The target is glucan endo-1,3-beta-glucosidase 12 from Phtheirospermum japonicum, possibly just one domain of it: MAEWCIADEQTPDTELQVGLDWACGRGGANCTKIQPGQACFPPNTVKAHASYAFNNYYQKYKHRGASCYFKGAAITTDLDPSK

The starting binder is an antibody Fv: VH: EVQLQQSGAELVKPGASVKLSCTASGFISTFDFMHWVKQRPEQGLEWIGRIDLDDGETKYDPKFQGKATITADTSSNTAYLQLSSLTSEDTAVYYCARTGQEHYWGQGTTLTVSS VL: DIVLTQSQKFMSTSVGDRVSVTCKASQNVPSKIAWYQQKPGQSPKALIYSLSRRHSGVPDRFTGSGSGTDFTLTISNVQSEDLAEYFCQQFNKSYLTFGGGTKLEIK

The predicted pose of the binder on its target:
């Protein structure tokens, strides 16, 4: 079953930023594409960037047992967020 | 997948201290908490506190402030619960738990405080 | 502080029935409600997380629902192995809050 990990809509941007920074840093997500000038930088919002980073982390590590958690800042969805 | 393996049963005398352990295996993320929970017969589940596995910050239920000390050693993926000045009220099963999306619990450690 | 109340301490049902275990929060809560099953002599096992998502290996007959302050675990087609205590749990920023539990007996 295809599952995606995106930012929780009700989580404040300050908490999302913490999760985003962890995912892109110690979490090991590839966040190159959400940097300024890159394809996934627009829209330039914390929620959009967090969703990208959370999902990059989740897809990269889920086969090893990673969960879509981020201290409650993320939720799983069956809806492809690229559509 | 995370598995949590707890230390074995303890039988201790009143007034002593004890240190229980909980070791995680499988996929380990430090962007998480490790919680400790007490269960006595007929008393339900009582949250003791948690440690932030990323920065080591602890938080406790006021009821356990001064009774419980939670620590972690990230190099061994192990969290600890130390209980001091033991009384018969501390006789319980103690669980460690991670609250990731799939919520993992250890098998429990039975502590018996007997004079 | 959020309090979770399970007003039914004991419930009795029969194999094949549908039963609903309720959990009420003292105020509107974030959506991080979970449900646990604890069989006699065993550790708690996760059933439901994030309000309505089933944990791995949990049968389809277990469903979670609710909103605001009112949350429900529904067990359809109850089986004899569903004899257990069920409790709700809420994660709020870094605290866990547990309901008092509901013991389900099966006749």
């Amino acid at each position: 079953m295809a599952e995606w990990c995106i930012a929780d809509e009700q989580t404040p941007d300050t908490e999302l930023q913490v999760g985003l920074d962890w995912a892109c840093g110690r979490g090991g997500a590839n966040c190159t594409k959400i940097q300024p000038g890159q394809a996934c930088f627009p829209p330039n919002t914390v929620k959009a960037h967090a969703s990208y980073a959370f999902n990059n982390y989740y897809q990269k590590y889920k086969h090893r047992g990673a969960s879509c958690y981020f201290k409650g800042a993320a939720i799983t969805t069956d809806l492809d967020p690229s559509k | 997948e995370v598995q949590l393996q707890q230390s074995g049963a303890e039988l201790v005398k009143p007034g002593a201290s004890v240190k229980l352990s909980c070791t995680a295996s499988g996929f380990i993320s430090t962007f998480d908490f490790m919680h400790w929970v007490k269960q006595r017969p007929e008393q339900g589940l009582e949250w003791i506190g948690r440690i932030d596995l990323d920065d080591g910050e602890t938080k406790y239920d006021p009821k356990f402030q001064g009774k419980a000390t939670i620590t972690a050693d990230t190099s061994s993926n192990t969290a600890y619960l130390q209980l001091s000045s033991l009384t018969s009220e501390d006789t319980a099963v103690y669980y460690c738990a991670r609250t990731g999306q799939e919520h993992y619990w250890g098998q429990g450690t039975t502590l018996t405080v007997s004079s | 502080d959020i309090v979770l109340t399970q007003s039914q301490k004991f419930m009795s049902t029969s194999v094949g029935d549908r039963v609903s275990v309720t959990c009420k929060a003292s105020q509107n809560v974030p959506s991080k409600i979970a449900w646990y099953q604890q069989k006699p002599g065993q550790s708690p096992k996760a059933l439901i997380y994030s309000l309505s998502r089933r944990h791995s290996g949990v049968p389809d007959r277990f469903t979670g629902s609710g909103s605001g302050t009112d949350f429900t675990l529904t067990i359809s087609n109850v089986q004899s192995e569903d004899l257990a205590e069920y409790f709700c749990q809420q994660f709020n920023k870094s605290y866990l809050t547990f309901g008092g539990g509901t013991k389900l007996e099966i006749k």

The site spans helical target residues, including V18, G19, W22, R26, Y57 and Y61, the loop from G65 to G72, and a strand bearing T76. Each chain is numbered sequentially, not by an antibody scheme. All structures and binding effects here are computed, not measured, and may be mistaken.

## Variant 1

Heavy-chain F31 lies against target V18, G19, W22, F70 and K71. Heavy-chain D54 forms a salt bridge with target R26, and heavy-chain Q101 touches target C68 and Y69, hydrogen-bonding to the C68 backbone. What do F31Y, D54Q and Q101H do together?

The modelled interface improves, and this becomes the running best. Y31 keeps the ring's contacts and adds a hydrogen bond to the target G19 backbone. Q54 trades the salt bridge for a hydrogen bond to target K71. H101 retains the C68 bond while reaching target Y58, S67 and T76. The added bonding and packing may both help, but neither is tested alone.

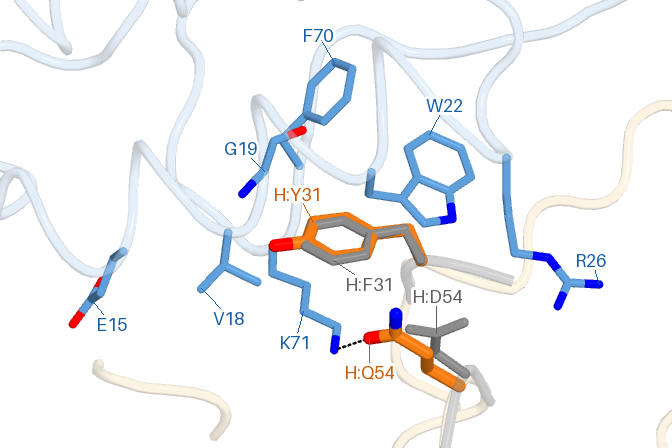
Heavy-chain F31Y and D54Q, old side chains gray and new ones orange, with target residues including G19, W22, R26 and K71 in blue. In every panel, a dashed line is a polar contact in that particular model; the text counts only contacts that most of the models share.

## Variant 2

Heavy-chain Y31 and H101 make the contacts just described, and heavy-chain T99 hydrogen-bonds to target Y69. How do Y31F, T99G and H101F fare?

Predicted affinity is about the same, and the running best stands. F31 keeps the packing without the G19 bond, while G99 and F101 only graze target Y69. The lost contacts do not explain the tie, though it suggests these hydrogen bonds are dispensable.

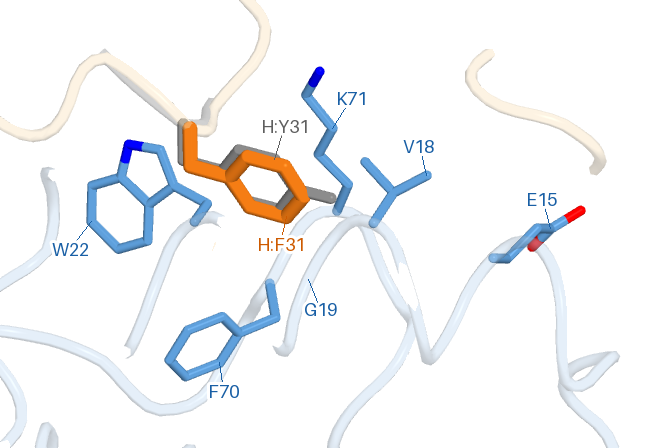
Heavy-chain Y31F beside target V18, G19, W22 and F70.

## Variant 3

Heavy-chain F27 rests against target Y57, Y61 and R64 to A66. Light-chain R53 forms salt bridges with target E3 and D78, hydrogen-bonds to T76 and touches T77. What follows from heavy-chain F27S with light-chain R53Q?

The variant is far less likely to bind, by the model, and is dropped. S27 has no lasting contact, Q53 just brushes target T76, and the binder shifts. Serine probably cannot cover the aromatic patch, and glutamine lacks the charge to pair with the acids. Either loss could be responsible.

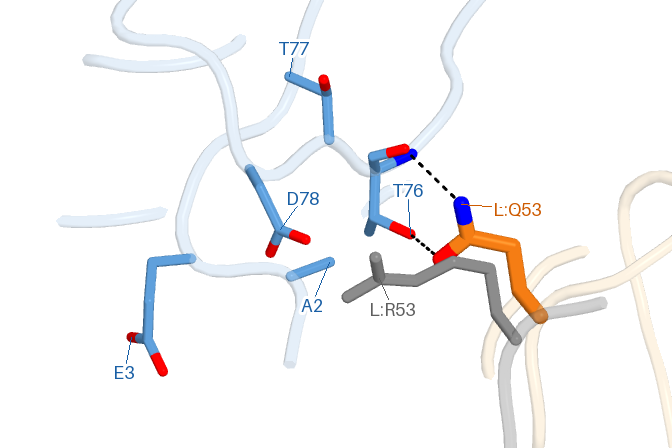
Light-chain R53Q near target E3, T76, T77 and D78.

## Variant 4

Heavy-chain Y31 sits between the target's W22 helix and F70, while light-chain Y49, in the framework, grazes target E3 and T76. What happens with heavy-chain Y31Q and light-chain Y49H?

The pair is predicted to impair binding and is not kept. Q31 still touches target W22 and F70 and makes a backbone hydrogen bond with K71, but loses V18 and G19. H49 hardly reaches target T76. Heavy-chain T30 gains a bond to target W22, yet a flexible amide probably fills this largely nonpolar patch less well than a ring.

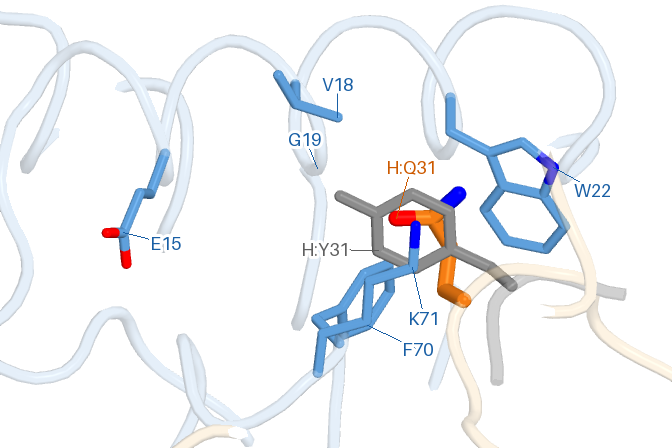
Heavy-chain Y31Q among target V18, G19, W22, F70 and K71.

## Variant 5

In the third heavy-chain loop, T99 touches and hydrogen-bonds to target Y69, while E102 has no persistent contact. What is the effect of T99L and E102R?

Predicted affinity is higher, making this the running best. L99 lets go of target Y69, but R102 lies along target G65 and S67, hydrogen-bonding to the A66 backbone and, through its own backbone, to S67. Arginine's length and hydrogen-bond donors suit exposed carbonyls, so it is the likelier contributor, although the mutations come together.

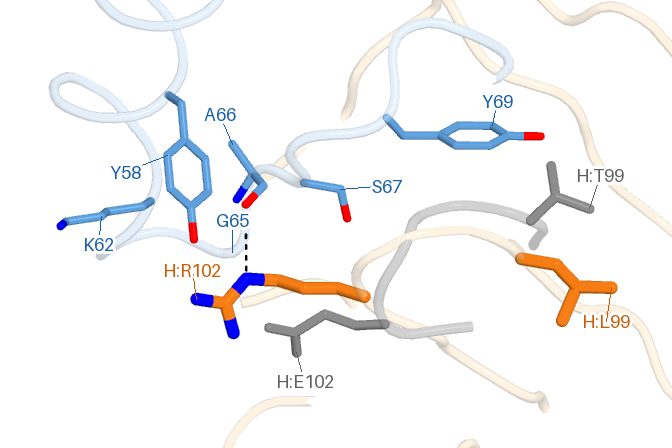
Heavy-chain E102R and T99L with target G65, A66, S67 and Y69.

## Variant 6

Heavy-chain Y31 still contacts target V18, G19, W22, F70 and K71. Light-chain Y49 skims target E3 and T76, and light-chain S50 has no stable partner. How does the design respond to heavy-chain Y31E with light-chain Y49E and S50D?

The modelled interface deteriorates sharply, so the running best stays. E31 gains a salt bridge with target K71 but, like Q31, loses V18 and G19. E49 makes no lasting contact, D50 grazes target T76, and light-chain R53 stops packing against that residue. The likely costs are the missing ring and added negative charge near target E3.

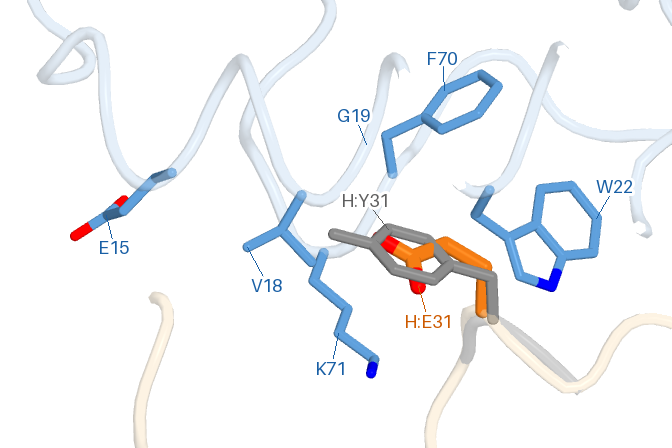
Heavy-chain Y31E beside target V18, W22, F70 and K71.

## Variant 7

Heavy-chain F27 contacts target Y57, Y61, R64 and A66, heavy-chain R102 holds target G65 to S67, and light-chain P30 brushes target Q10. What comes of heavy-chain F27Y and R102G with light-chain P30S?

Predicted affinity is much lower, and the variant is discarded. Y27 keeps its packing and adds a hydrogen bond to target Y57, while S30 remains peripheral. G102 scarcely touches the target loop, and heavy-chain H101 loses target Y58 and its C68 bond. Removing arginine, perhaps loosening the binder's loop, is the most plausible cause.

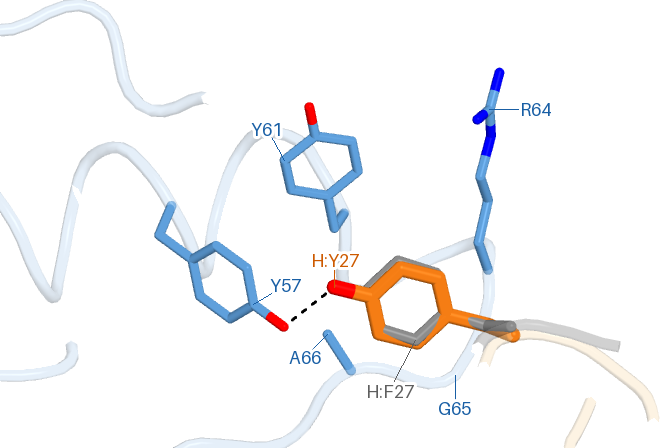
Heavy-chain F27Y against target Y57, Y61, R64, G65 and A66.

## Variant 8

Heavy-chain F33 lies against target Y69 and K71, heavy-chain R102 follows target G65 to S67, and light-chain S31 has no steady partner. What do heavy-chain F33D and R102G do alongside light-chain S31A?

They are predicted to impair binding severely and are left behind. D33 hydrogen-bonds to target Y69 but gives up the ring's packing, and heavy-chain Q54 loses its bond to target K71. Neither G102 nor A31 holds the target. A second large setback with R102G points toward the arginine, though losing F33 may matter too.

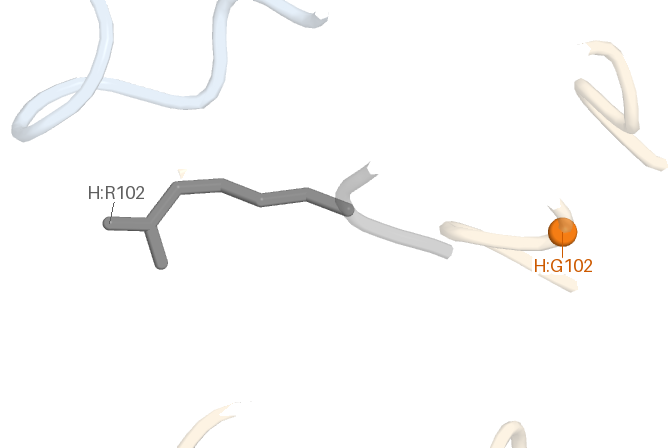
Heavy-chain R102G, with the previous binder overlaid on the new pose and no target residue near enough to draw.

## Variant 9

Heavy-chain R102 bonds to target A66 and S67. Light-chain Y49 grazes target E3 and T76, and light-chain R53 touches and hydrogen-bonds to T76. Where do heavy-chain R102S and light-chain Y49M and R53F lead?

This variant is less likely to bind, by the model, and the running best is unchanged. S102 hydrogen-bonds to the target G65 backbone, but heavy-chain H101 again loses target Y58 and its C68 bond. M49 has no lasting contact, and F53 meets target E3 and T76 without hydrogen bonding. Serine may replace only part of arginine's role, and a nonpolar ring seems a poor partner for an acid.

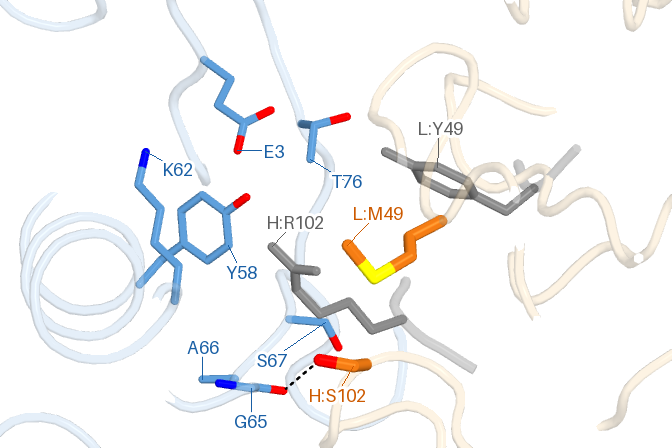
Heavy-chain R102S and light-chain Y49M with target E3, G65, A66, S67 and T76.

## Variant 10

Heavy-chain T30 only brushes target W22, and light-chain K93 has no regular contact. What results from heavy-chain T30D and light-chain K93G?

The modelled interface improves, and both mutations join the running best. D30 hydrogen-bonds to target W22 and forms a salt bridge with R26, which lost its acidic partner in variant 1. Heavy-chain S29 now touches target W22, and heavy-chain R102 reaches the target K62 backbone. G93 stays out of contact, so the likely benefit is a carboxylate suited to both the indole NH and the arginine.

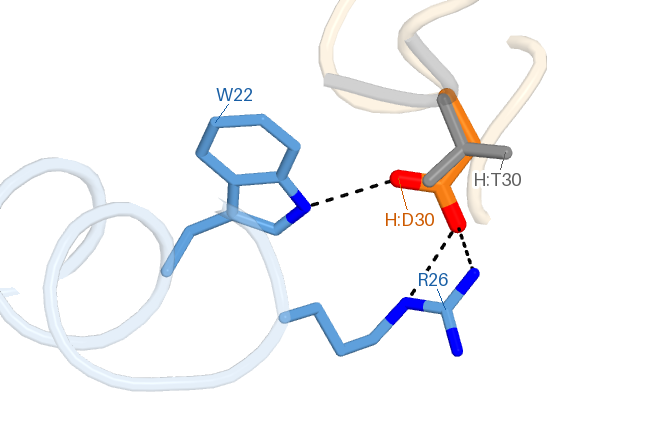
Heavy-chain T30D beside target W22 and R26.

## Variant 11

Neither heavy-chain H103 nor light-chain N92 consistently touches the target. How does the design fare with heavy-chain H103F and light-chain N92T?

Predicted affinity is lower, and neither mutation is kept. The new residues make no lasting contact either, but heavy-chain R102 loses its K62 bond and its packing against target G65. Changing its neighbour may disturb how the arginine is presented.

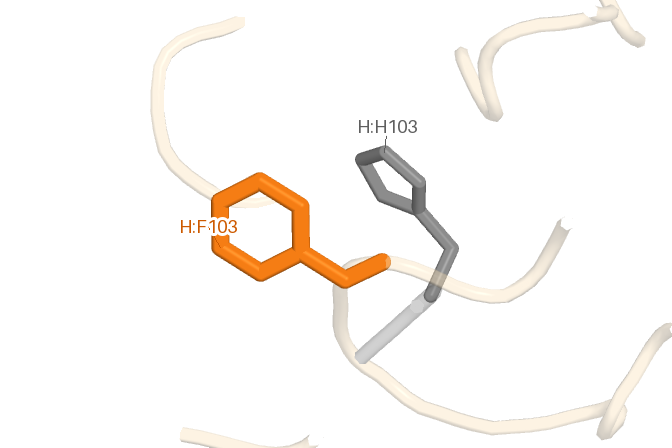
Heavy-chain H103F, with no target residue close enough to show.

## Variant 12

Heavy-chain F33 rests against target K71, heavy-chain L99 skims target Y69, and light-chain R53 touches and bonds to target T76. What follows from heavy-chain F33Q and L99Y with light-chain R53N?

By the model, binding becomes far less likely, so the variant is set aside. Y99 gains packing against target Y69 and N53 keeps a T76 bond, but Q33 hardly meets target K71. The binder shifts, and heavy-chain Q54 loses its K71 bond, as it did with F33D. The F33 ring may help position that lysine, though the other mutations could also move the binder.

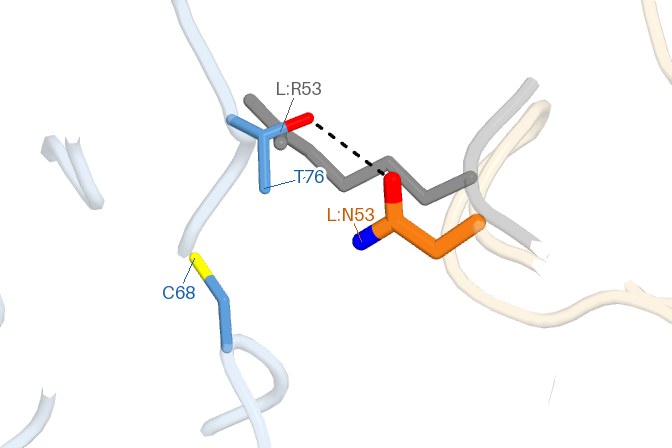
Light-chain R53N near target C68 and T76, with the previous binder overlaid on the new pose.

## Variant 13

Heavy-chain I28, next to F27, has no stable target contact, and nor does light-chain L51. What do heavy-chain I28T and light-chain L51A do?

The modelled interface deteriorates greatly, and the running best holds. T28 grazes target Y57 and R64 to A66, while A51 stays clear. Heavy-chain R102 and Y104 lose contacts with target G65, and light-chain Y49 loses a hydrogen bond to target E3. Direct contacts at the mutated positions do not explain this; the larger nonpolar side chains may support the binder's loops.

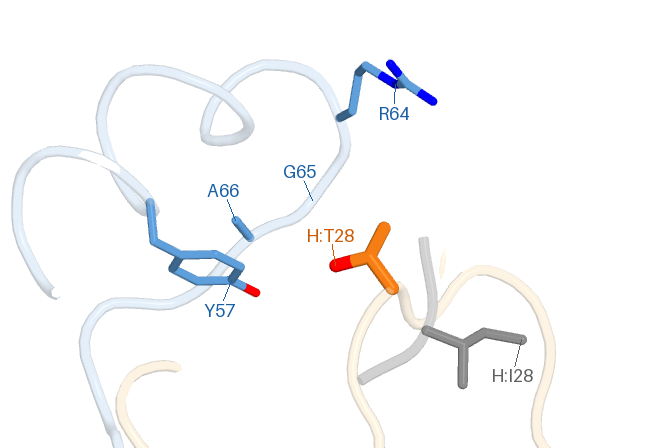
Heavy-chain I28T near target Y57, R64, G65 and A66.

## Variant 14

Heavy-chain I28 lacks a target partner, and light-chain F91 brushes target Y69. What happens when heavy-chain I28T is paired with light-chain F91Y?

The combination is predicted to impair binding and is not carried forward. Y91 settles against target Y69, and heavy-chain L99 and G100 gain backbone bonds to target S67. However, the binder shifts and heavy-chain F27 loses target Y57 and Y61. T28 makes no steady contact, so it may act by altering the loop that carries F27.

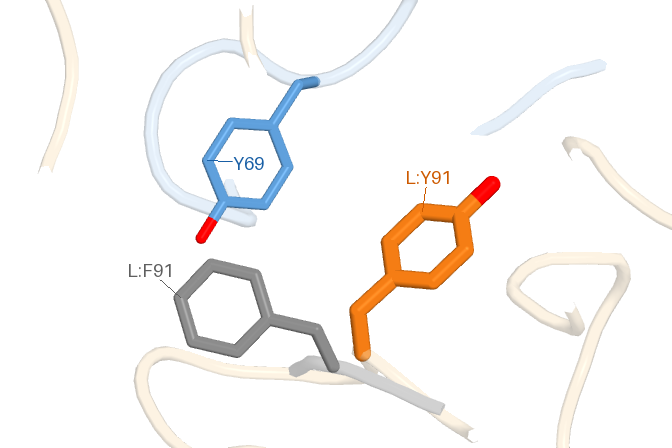
Light-chain F91Y beside target Y69, with the previous binder overlaid on the new pose.

## Variant 15

Heavy-chain I28 and H103 each sit beside a contacting residue without holding the target themselves. What is the effect of I28T with H103F?

Predicted affinity is far lower, and the variant is dropped. T28 now touches target R64 and F103 stays out of contact, while heavy-chain F27 again loses target Y57 and Y61. Every variant carrying I28T fares worse, which suggests a structural role for isoleucine, although the mutation is never tried alone.

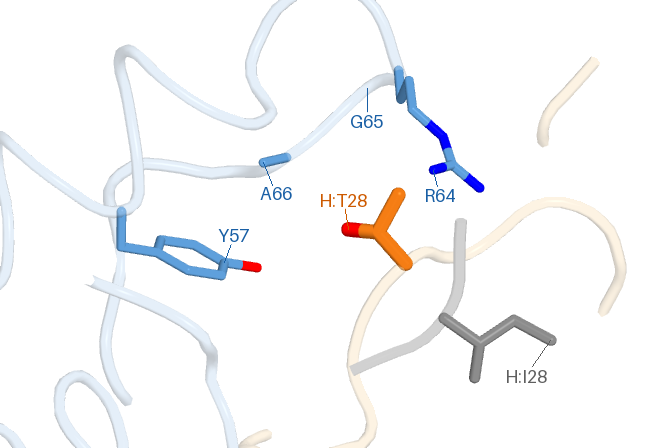
Heavy-chain I28T with target Y57, R64, G65 and A66.

## What the target wants

The best design overall is variant 10: VH: EVQLQQSGAELVKPGASVKLSCTASGFISDYDFMHWVKQRPEQGLEWIGRIDLQDGETKYDPKFQGKATITADTSSNTAYLQLSSLTSEDTAVYYCARLGHRHYWGQGTTLTVSS VL: DIVLTQSQKFMSTSVGDRVSVTCKASQNVPSKIAWYQQKPGQSPKALIYSLSRRHSGVPDRFTGSGSGTDFTLTISNVQSEDLAEYFCQQFNGSYLTFGGGTKLEIK

It carries heavy-chain T30D, F31Y, D54Q, T99L, Q101H and E102R, plus light-chain K93G. Its interface is modelled with confidence, and it is far more likely to bind than the start, by the model.

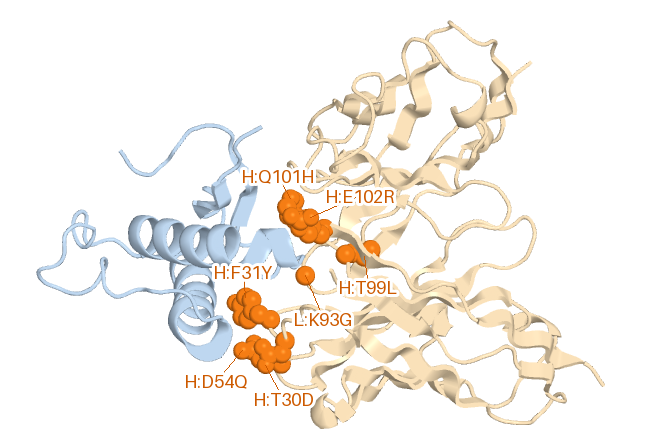
The final complex, with the target pale blue, the binder pale orange and side chains that differ from the start as orange spheres.

The predictions favor aromatic rings in the first heavy-chain loop: F27 against target Y57 and Y61, tyrosine or phenylalanine at 31 against target V18, G19, W22 and F70, and F33 against target K71. They also favor matched polar partners, with heavy-chain D30 at target W22 and R26, and heavy-chain D52 and Q54 at target K71. The backbone from target K62 to S67 appears to suit a long hydrogen-bond donor such as heavy-chain R102, and target T76 and its acidic neighbours suit light-chain R53. Heavy-chain H101 contacts target Y58 and C68, but positions 99 and 101 seem more tolerant.

With the caution that every variant combines mutations, the predictions argue against replacing those rings with smaller polar residues, shortening either arginine, or adding acids near target E3. They also favor leaving heavy-chain I28 and H103 alone, since residues with no target contact may hold their neighbours in place.